# Designing a minibinder against a *Tuwongella immobilis* methyltransferase domain protein

The target is the methylated-DNA-[protein]-cysteine S-methyltransferase DNA binding domain-containing protein of *Tuwongella immobilis*.

Target sequence: MFRVRNDGESNYDRIKRDVLAIVRDIPAGKVTTYAAIGAALDVMPRHVAYLLAMLTDLEQDDLPWYRVVGLAGKLSTTNPIRAGKQRAFLEAEGISFRGKWQIDAFDLVFFPIAPAAE

Starting binder: QAEIFSKRNLEFFMEMLKKAYELMKKNPKFEDLLKEFEKLRKKFKKNPTEELFDKLYEIMMKAINIEKQ

Predicted structure:
């Protein structure tokens, strides 16, 4: 199980590719959670959040990273500037907020992630 | 044991630690943070604990916040 199956691609690289593929397919006006992505890929939600926080500027410009939120539609406030950008992007797509960092009517905008077929 | 120490998630976390090290090594502004990170990373490799996991994550998030200022 710890054997490298491809000398040029680590588990990290495969998991990142799979996370970004899921994120790319989230429709505008919808959101999903770190936990939903993590469950689909058998990865801790915290690791998913870190991967998205580590995206380069080019990757952030190319992917709807802001459509991934915490449980029940809470935005992460670890980086307040990023949280403000995330809220602005979501509002531009028609998502409403209740208070500062809580998506209103989260169940209506939640996009579920199917487990990977194996 | 906690899910953080499952084989899959531990392997993934160890790769994250390596990438965070390389990020911090590139810029002298991370010198003090990098020294603390390396000390904890070596301890974690020898004896992974939830406390060390949380401390290492805290440093990784600090480095991202500094990098993206």
């Amino acid at each position: 199980m710890f054997r490298v199956r491809n000398d040029g691609e680590s588990n990290y690289d495969r998991i990142k590719r799979d996370v970004l593929a899921i994120v790319r397919d989230i429709p505008a006006g919808k959101v999903t959670t770190y936990a939903a992505i993590g469950a689909a890929l058998d990865v801790m939600p915290r690791h998913v959040a870190y991967l998205l926080a580590m995206l380069t500027d080019l990757e952030q410009d190319d992917l709807p990273w802001y459509r991934v939120v915490g449980l029940a539609g809470k935005l992460s406030t670890t980086n307040p500037i990023r949280a403000g950008k995330q809220r602005a992007f979501l509002e531009a797509e028609g998502i409403s907020f209740r208070g500062k960092w809580q998506i209103d009517a989260f169940d209506l905008v939640f996009f579920p992630i199917a487990p990977a077929a194996e | 044991q906690a899910e953080i120490f499952s084989k899959r998630n531990l392997e993934f976390f160890m790769e994250m630690l390596k990438k965070a090290y390389e990020l911090m090594k590139k810029n002298p502004k991370f010198e003090d943070l990098l020294k603390e990170f390396e000390k904890l990373r070596k301890k974690f490799k020898k004896n992974p604990t939830e406390e060390l996991f949380d401390k290492l994550y805290e440093i990784m998030m600090k480095a991202i916040n500094i990098e993206k200022q």

Every structure and binding outcome here is computed rather than measured.

## The binder's third helix

Do the substitutions D54Q and N65S give better predicted affinity than the starting design? No, poorer. The binder's Asp54 forms a salt bridge with target Arg46, which neutral Gln54 only grazes. Ser65 loses Asn65's faint contact with target Thr78 and Asn79. The salt bridge is the likelier loss, though this step cannot separate the two.

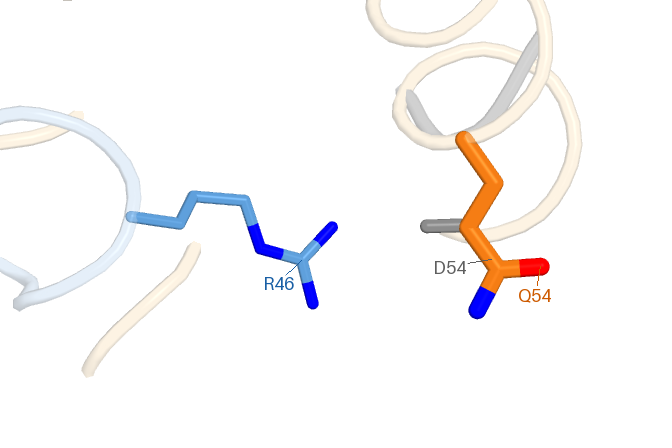
D54Q beside target Arg46, with the old side chain gray, the new one orange and the target's residues blue. Each close-up shows one of several predicted models, with close polar atoms joined by dashes; only those that persist from model to model count as bonds in the text.

Is the variant with M60W and I64V predicted to be the better binder? No, far worse. The binder's Met60 and Ile64 both rest on target Tyr50, and Ile64 also reaches Ala53 and Met54. Tryptophan may crowd this patch while valine underfills it, but the variant has no reliable modelled placement to inspect.

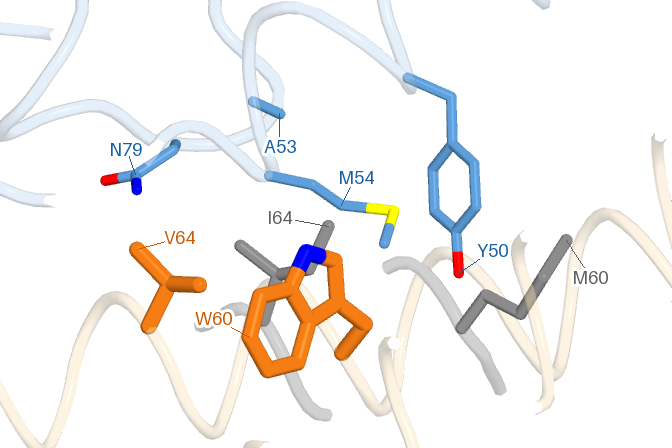
M60W and I64V with target Tyr50, Ala53, Met54 and Asn79.

Is Y57V deleterious to predicted binding? Yes, severely. The binder's Tyr57 lies against target Arg46, His47 and Tyr50, hydrogen bonding to the Arg46 backbone and to His47. No trustworthy complex emerges with valine, which presumably lacks the reach and the polar tip for that job.

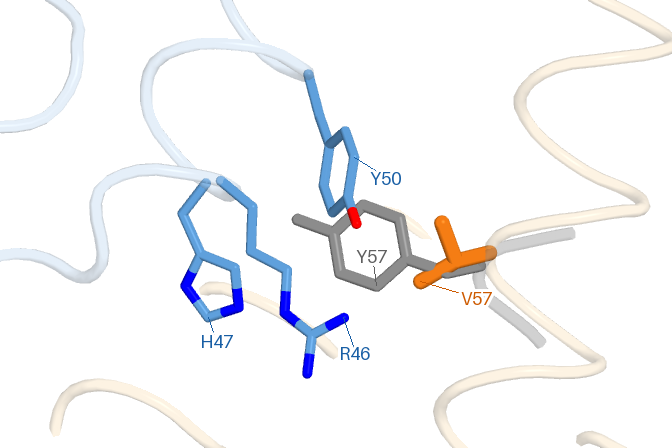
Y57V with target Arg46, His47 and Tyr50.

## The binder's first helix

So if I introduce F12H and L23I, does predicted binding go down? Yes, it drops. The binder's Phe12 sits among target Tyr12, Ile15, Val43, His47 and Leu51, whereas the more polar His12 touches only Asn11 and Ile15. Ile23 gains contact with target Met54, but the binder's Arg8 and Asn9 each lose a hydrogen bond to the target backbone. This largely greasy pocket probably prefers a nonpolar occupant.

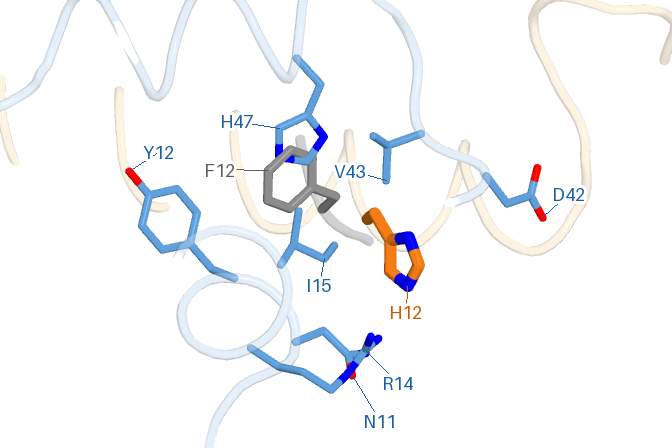
F12H with target Asn11, Tyr12, Arg14, Ile15, Asp42, Val43 and His47.

After R8Q, how well is the binder expected to bind? Better than before, so this becomes the incumbent, the design to beat. Like Arg8, the binder's Gln8 hydrogen bonds to the backbone of target Leu41 and Asp42, and it adds packing on Ile15 and a hydrogen bond to Arg14. A neutral amide plausibly sits more comfortably near that arginine than another positive charge does.

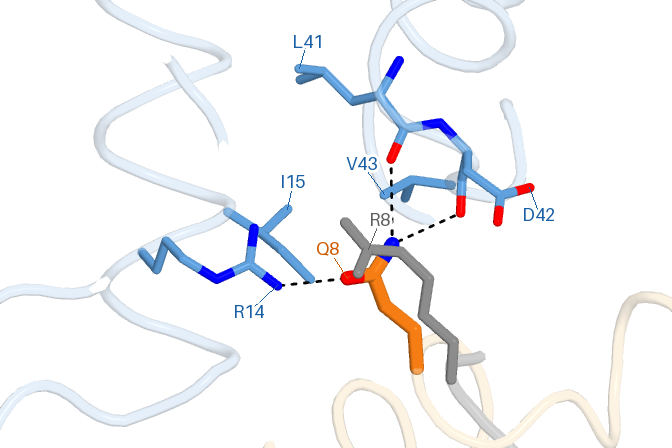
R8Q with target Arg14, Ile15, Leu41, Asp42 and Val43.

## Around the target's His47 and Ile15

Would you expect Y57R to help the binder engage the target? No, it should hinder engagement badly. The binder's Arg57 retains only the contact with target Tyr50, giving up tyrosine's packing and hydrogen bonds at Arg46 and His47. Length is evidently not enough, and a positive charge near Arg46 may be unwelcome.

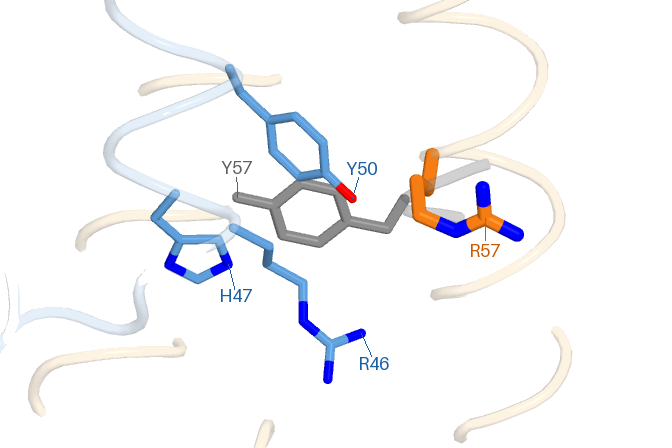
Y57R with target Arg46, His47 and Tyr50.

Do E11S and Y57F give better predicted affinity than the incumbent? No, far poorer. The binder's Phe57 still lies against target Arg46 and Tyr50, but makes none of tyrosine's hydrogen bonds and loses His47. Ser11 also gives up Glu11's hydrogen bond to target Asn11. The missing tyrosine hydroxyl is the main suspect, although it is not tested alone.

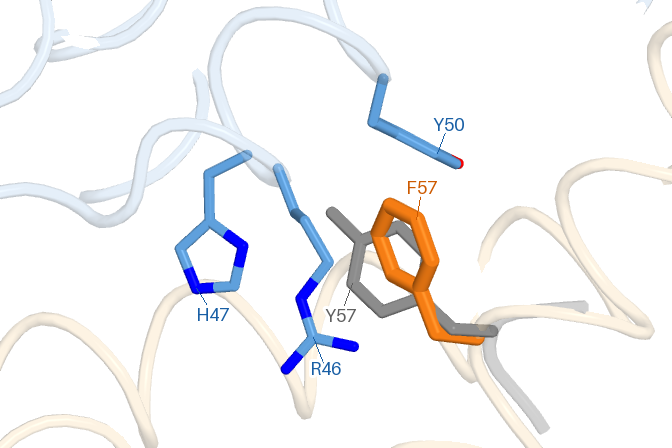
Y57F with target Arg46, His47 and Tyr50.

Is the Q8F variant predicted to be the better binder? No, worse. The binder's Phe8 packs against target Ile15 and Val43, but the hydrogen bonds to Arg14, Leu41 and Asp42 disappear, and neighboring binder Asn9 loses several contacts. A ring seems a poor trade for a side chain that can satisfy the target's backbone.

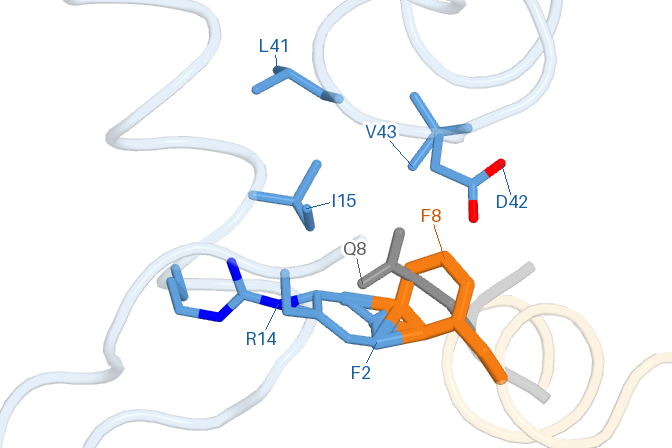
Q8F with target Phe2, Arg14, Ile15, Leu41, Asp42 and Val43.

Are Q8K and Y57I together deleterious to predicted binding? Yes, strongly. The binder's Lys8 keeps target Ile15 and the bond to the Leu41 backbone, trading those to Arg14 and Asp42 for one to Asn11. Ile57 merely brushes target Arg46. Given the earlier replacements of Tyr57, its removal probably does most of the harm.

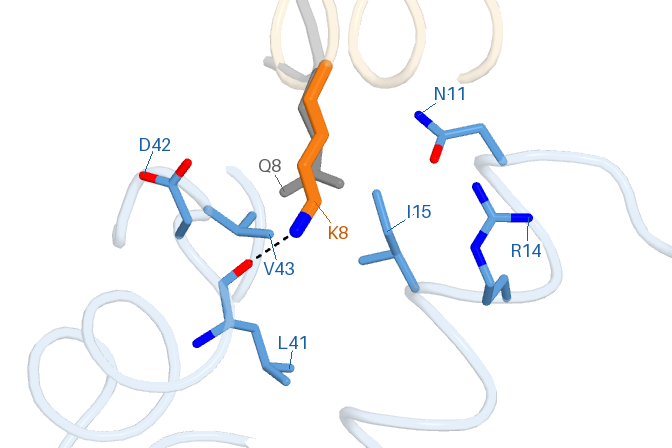
Q8K with target Asn11, Arg14, Ile15, Leu41, Asp42 and Val43.

If I introduce N9V, does predicted binding go down? Yes, steeply. The binder's Val9 touches target Val43, Met44 and His47 just as Asn9 does, yet the hydrogen bonds to the Met44 backbone and His47 are gone. The binder's Tyr57 loses its bonds to His47 too, suggesting that the small amide helps seat both helices.

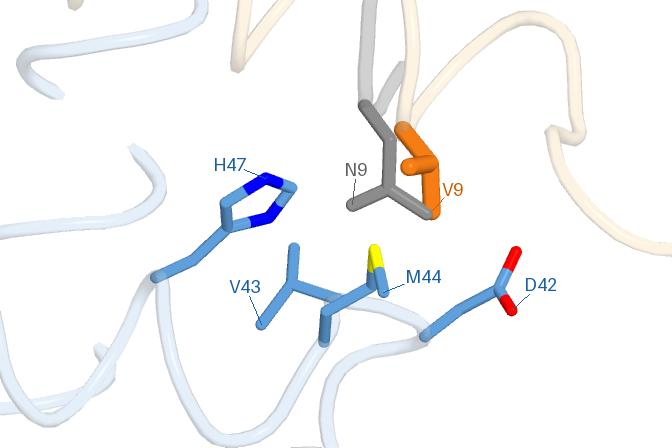
N9V with target Asp42, Val43, Met44 and His47.

After E11K, how well should the binder bind? About as well as before, and the incumbent stays. The binder's Lys11 leans on target Asn11, to which Glu11 hydrogen bonds. Tolerance of a charge reversal suggests that this bond matters little, which points further toward Y57F as the trouble in the E11S pairing.

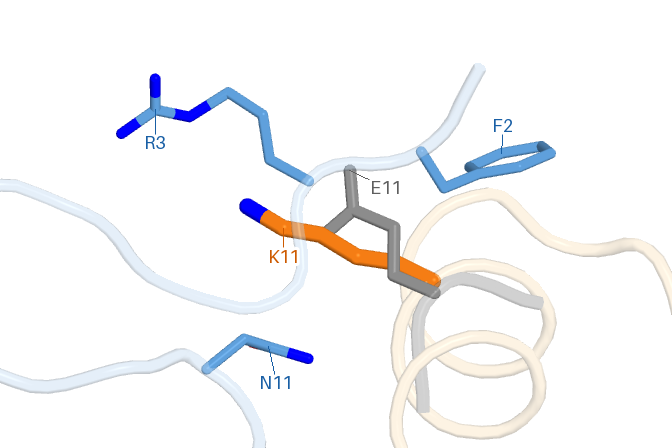
E11K with target Phe2, Arg3 and Asn11.

## Arg46 and the neighboring pocket

Would you expect D54N and E58D to help engagement? Yes, they should help, and both enter the incumbent. The binder's Asn54 replaces the salt bridge to target Arg46 with a hydrogen bond, while Asp58 forms a salt bridge that Glu58 does not. Unlike in the D54Q step, the arginine now has two partners, a plausible source of the pair's gain.

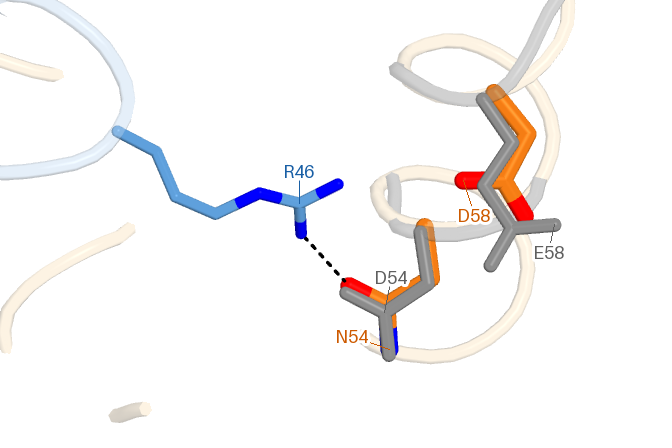
D54N and E58D with target Arg46.

Do Q8K and F12I give better predicted affinity than the incumbent? No, about equal, so neither is kept. The binder's Ile12 holds target Tyr12, Ile15 and His47, losing Tyr50 and Leu51 but adding Asn11. Lys8 retains target Ile15 and the Leu41 backbone bond. In this combination, at least, the pocket seems to accept a nonpolar side chain without a ring.

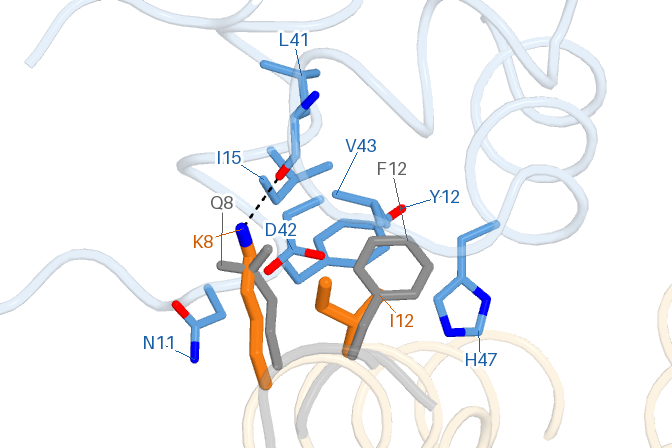
Q8K and F12I with target Asn11, Tyr12, Ile15, Leu41, Asp42, Val43 and His47.

Is the F53Y variant predicted to be the better binder? Yes, and it becomes the incumbent. The binder's Phe53 rests on target Met44 and His47, whereas Tyr53 lies against Arg46 and hydrogen bonds to His47. The added hydroxyl likely suits this polar spot. Elsewhere, binder Met16 gains a backbone hydrogen bond to target Tyr50, though Gln8 loses its bond to Arg14.

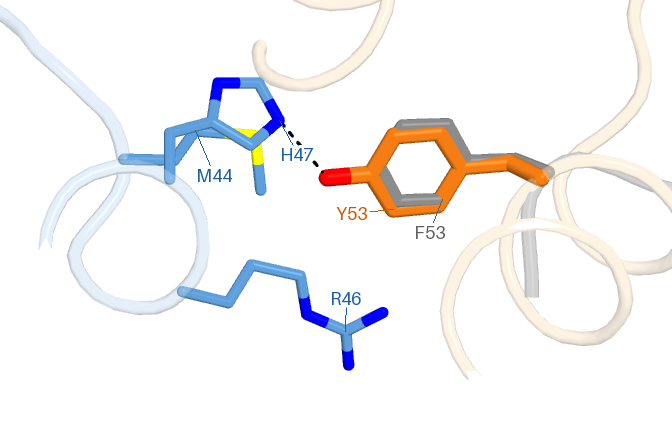
F53Y with target Met44, Arg46 and His47.

## The edges of the interface and Tyr50

Is A2M deleterious to predicted binding? No, it is neutral, and it is not carried forward. Position 2 lies in the binder's opening loop, where neither alanine nor methionine makes lasting contact with the target.

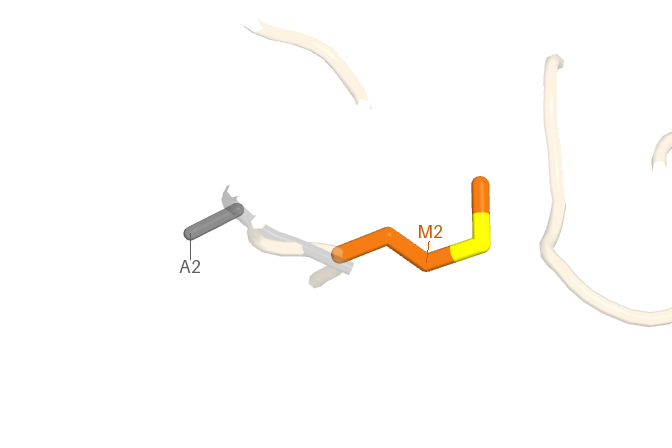
A2M, with the old binder laid onto the new pose and no target residue close enough to draw.

So if I introduce E15D and M60Q, does predicted binding go down? Yes, it drops. The binder's Asp15 still touches target Tyr12, and Gln60 still touches Tyr50, so the contacts do not explain the result. A shorter acid or a more polar residue may simply cover these rings less well.

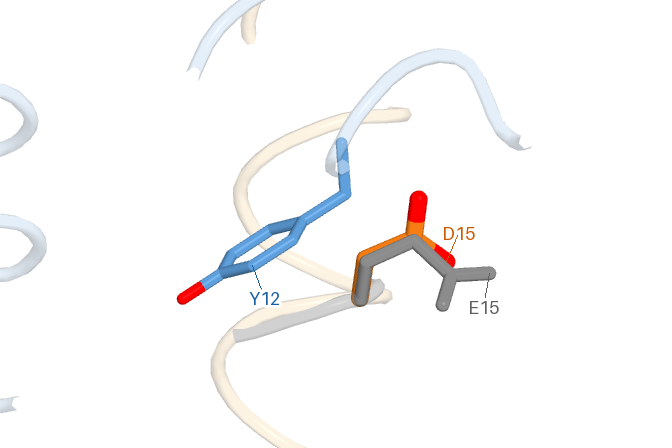
E15D with target Tyr12.

After N65F, how well is the binder expected to bind? About as well as before, leaving the incumbent in place. The binder's Asn65 hydrogen bonds to target Thr78 and touches Asn79. Phe65 packs on both, plus Ala53 and Arg82, so wider contact may just offset the lost bond.

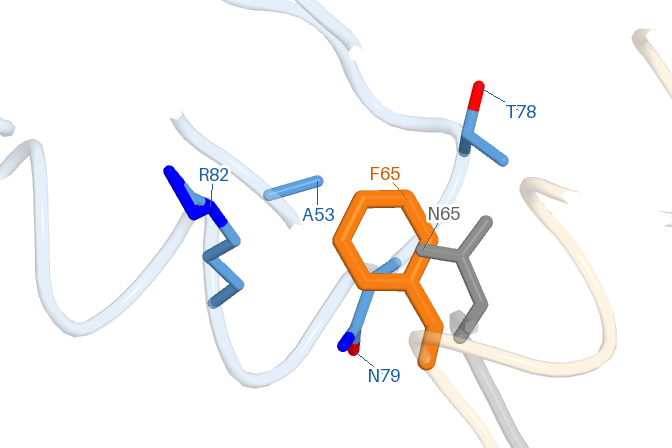
N65F with target Ala53, Thr78, Asn79 and Arg82.

## What the target asks of a binder

The best design carries R8Q, F53Y, D54N and E58D. It is predicted to bind far better than the start, with a confidently modelled interface.

Final binder: QAEIFSKQNLEFFMEMLKKAYELMKKNPKFEDLLKEFEKLRKKFKKNPTEELYNKLYDIMMKAINIEKQ

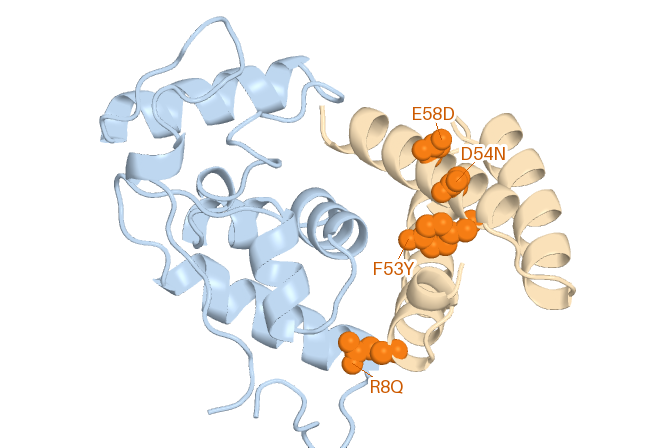
The final complex, with the target pale blue, the binder pale orange and the side chains that differ from the start as orange spheres.

The predictions favor hydrogen-bonding side chains around target Arg46 and His47. Above all, keep the binder's Tyr57, since every variant replacing it fares far worse, and add tyrosine at 53. Binder Asn54 with Asp58 is favored as a pair, although only Asn54's bond to Arg46 persists in the final model.

Along the target's loop from Asp42 to Met44, the predictions favor amides, binder Gln8 and Asn9, and disfavor phenylalanine at 8 or valine at 9. Binder position 12 appears to need a nonpolar side chain against target Tyr12 and Ile15. Binder Met60 and Ile64 are best retained over target Tyr50, though the evidence comes from paired substitutions. Binder positions 2, 11 and 65 tolerate the single changes tried, with no predicted gain. Above all, avoid giving up the central hydrogen bonds for nonpolar contact alone.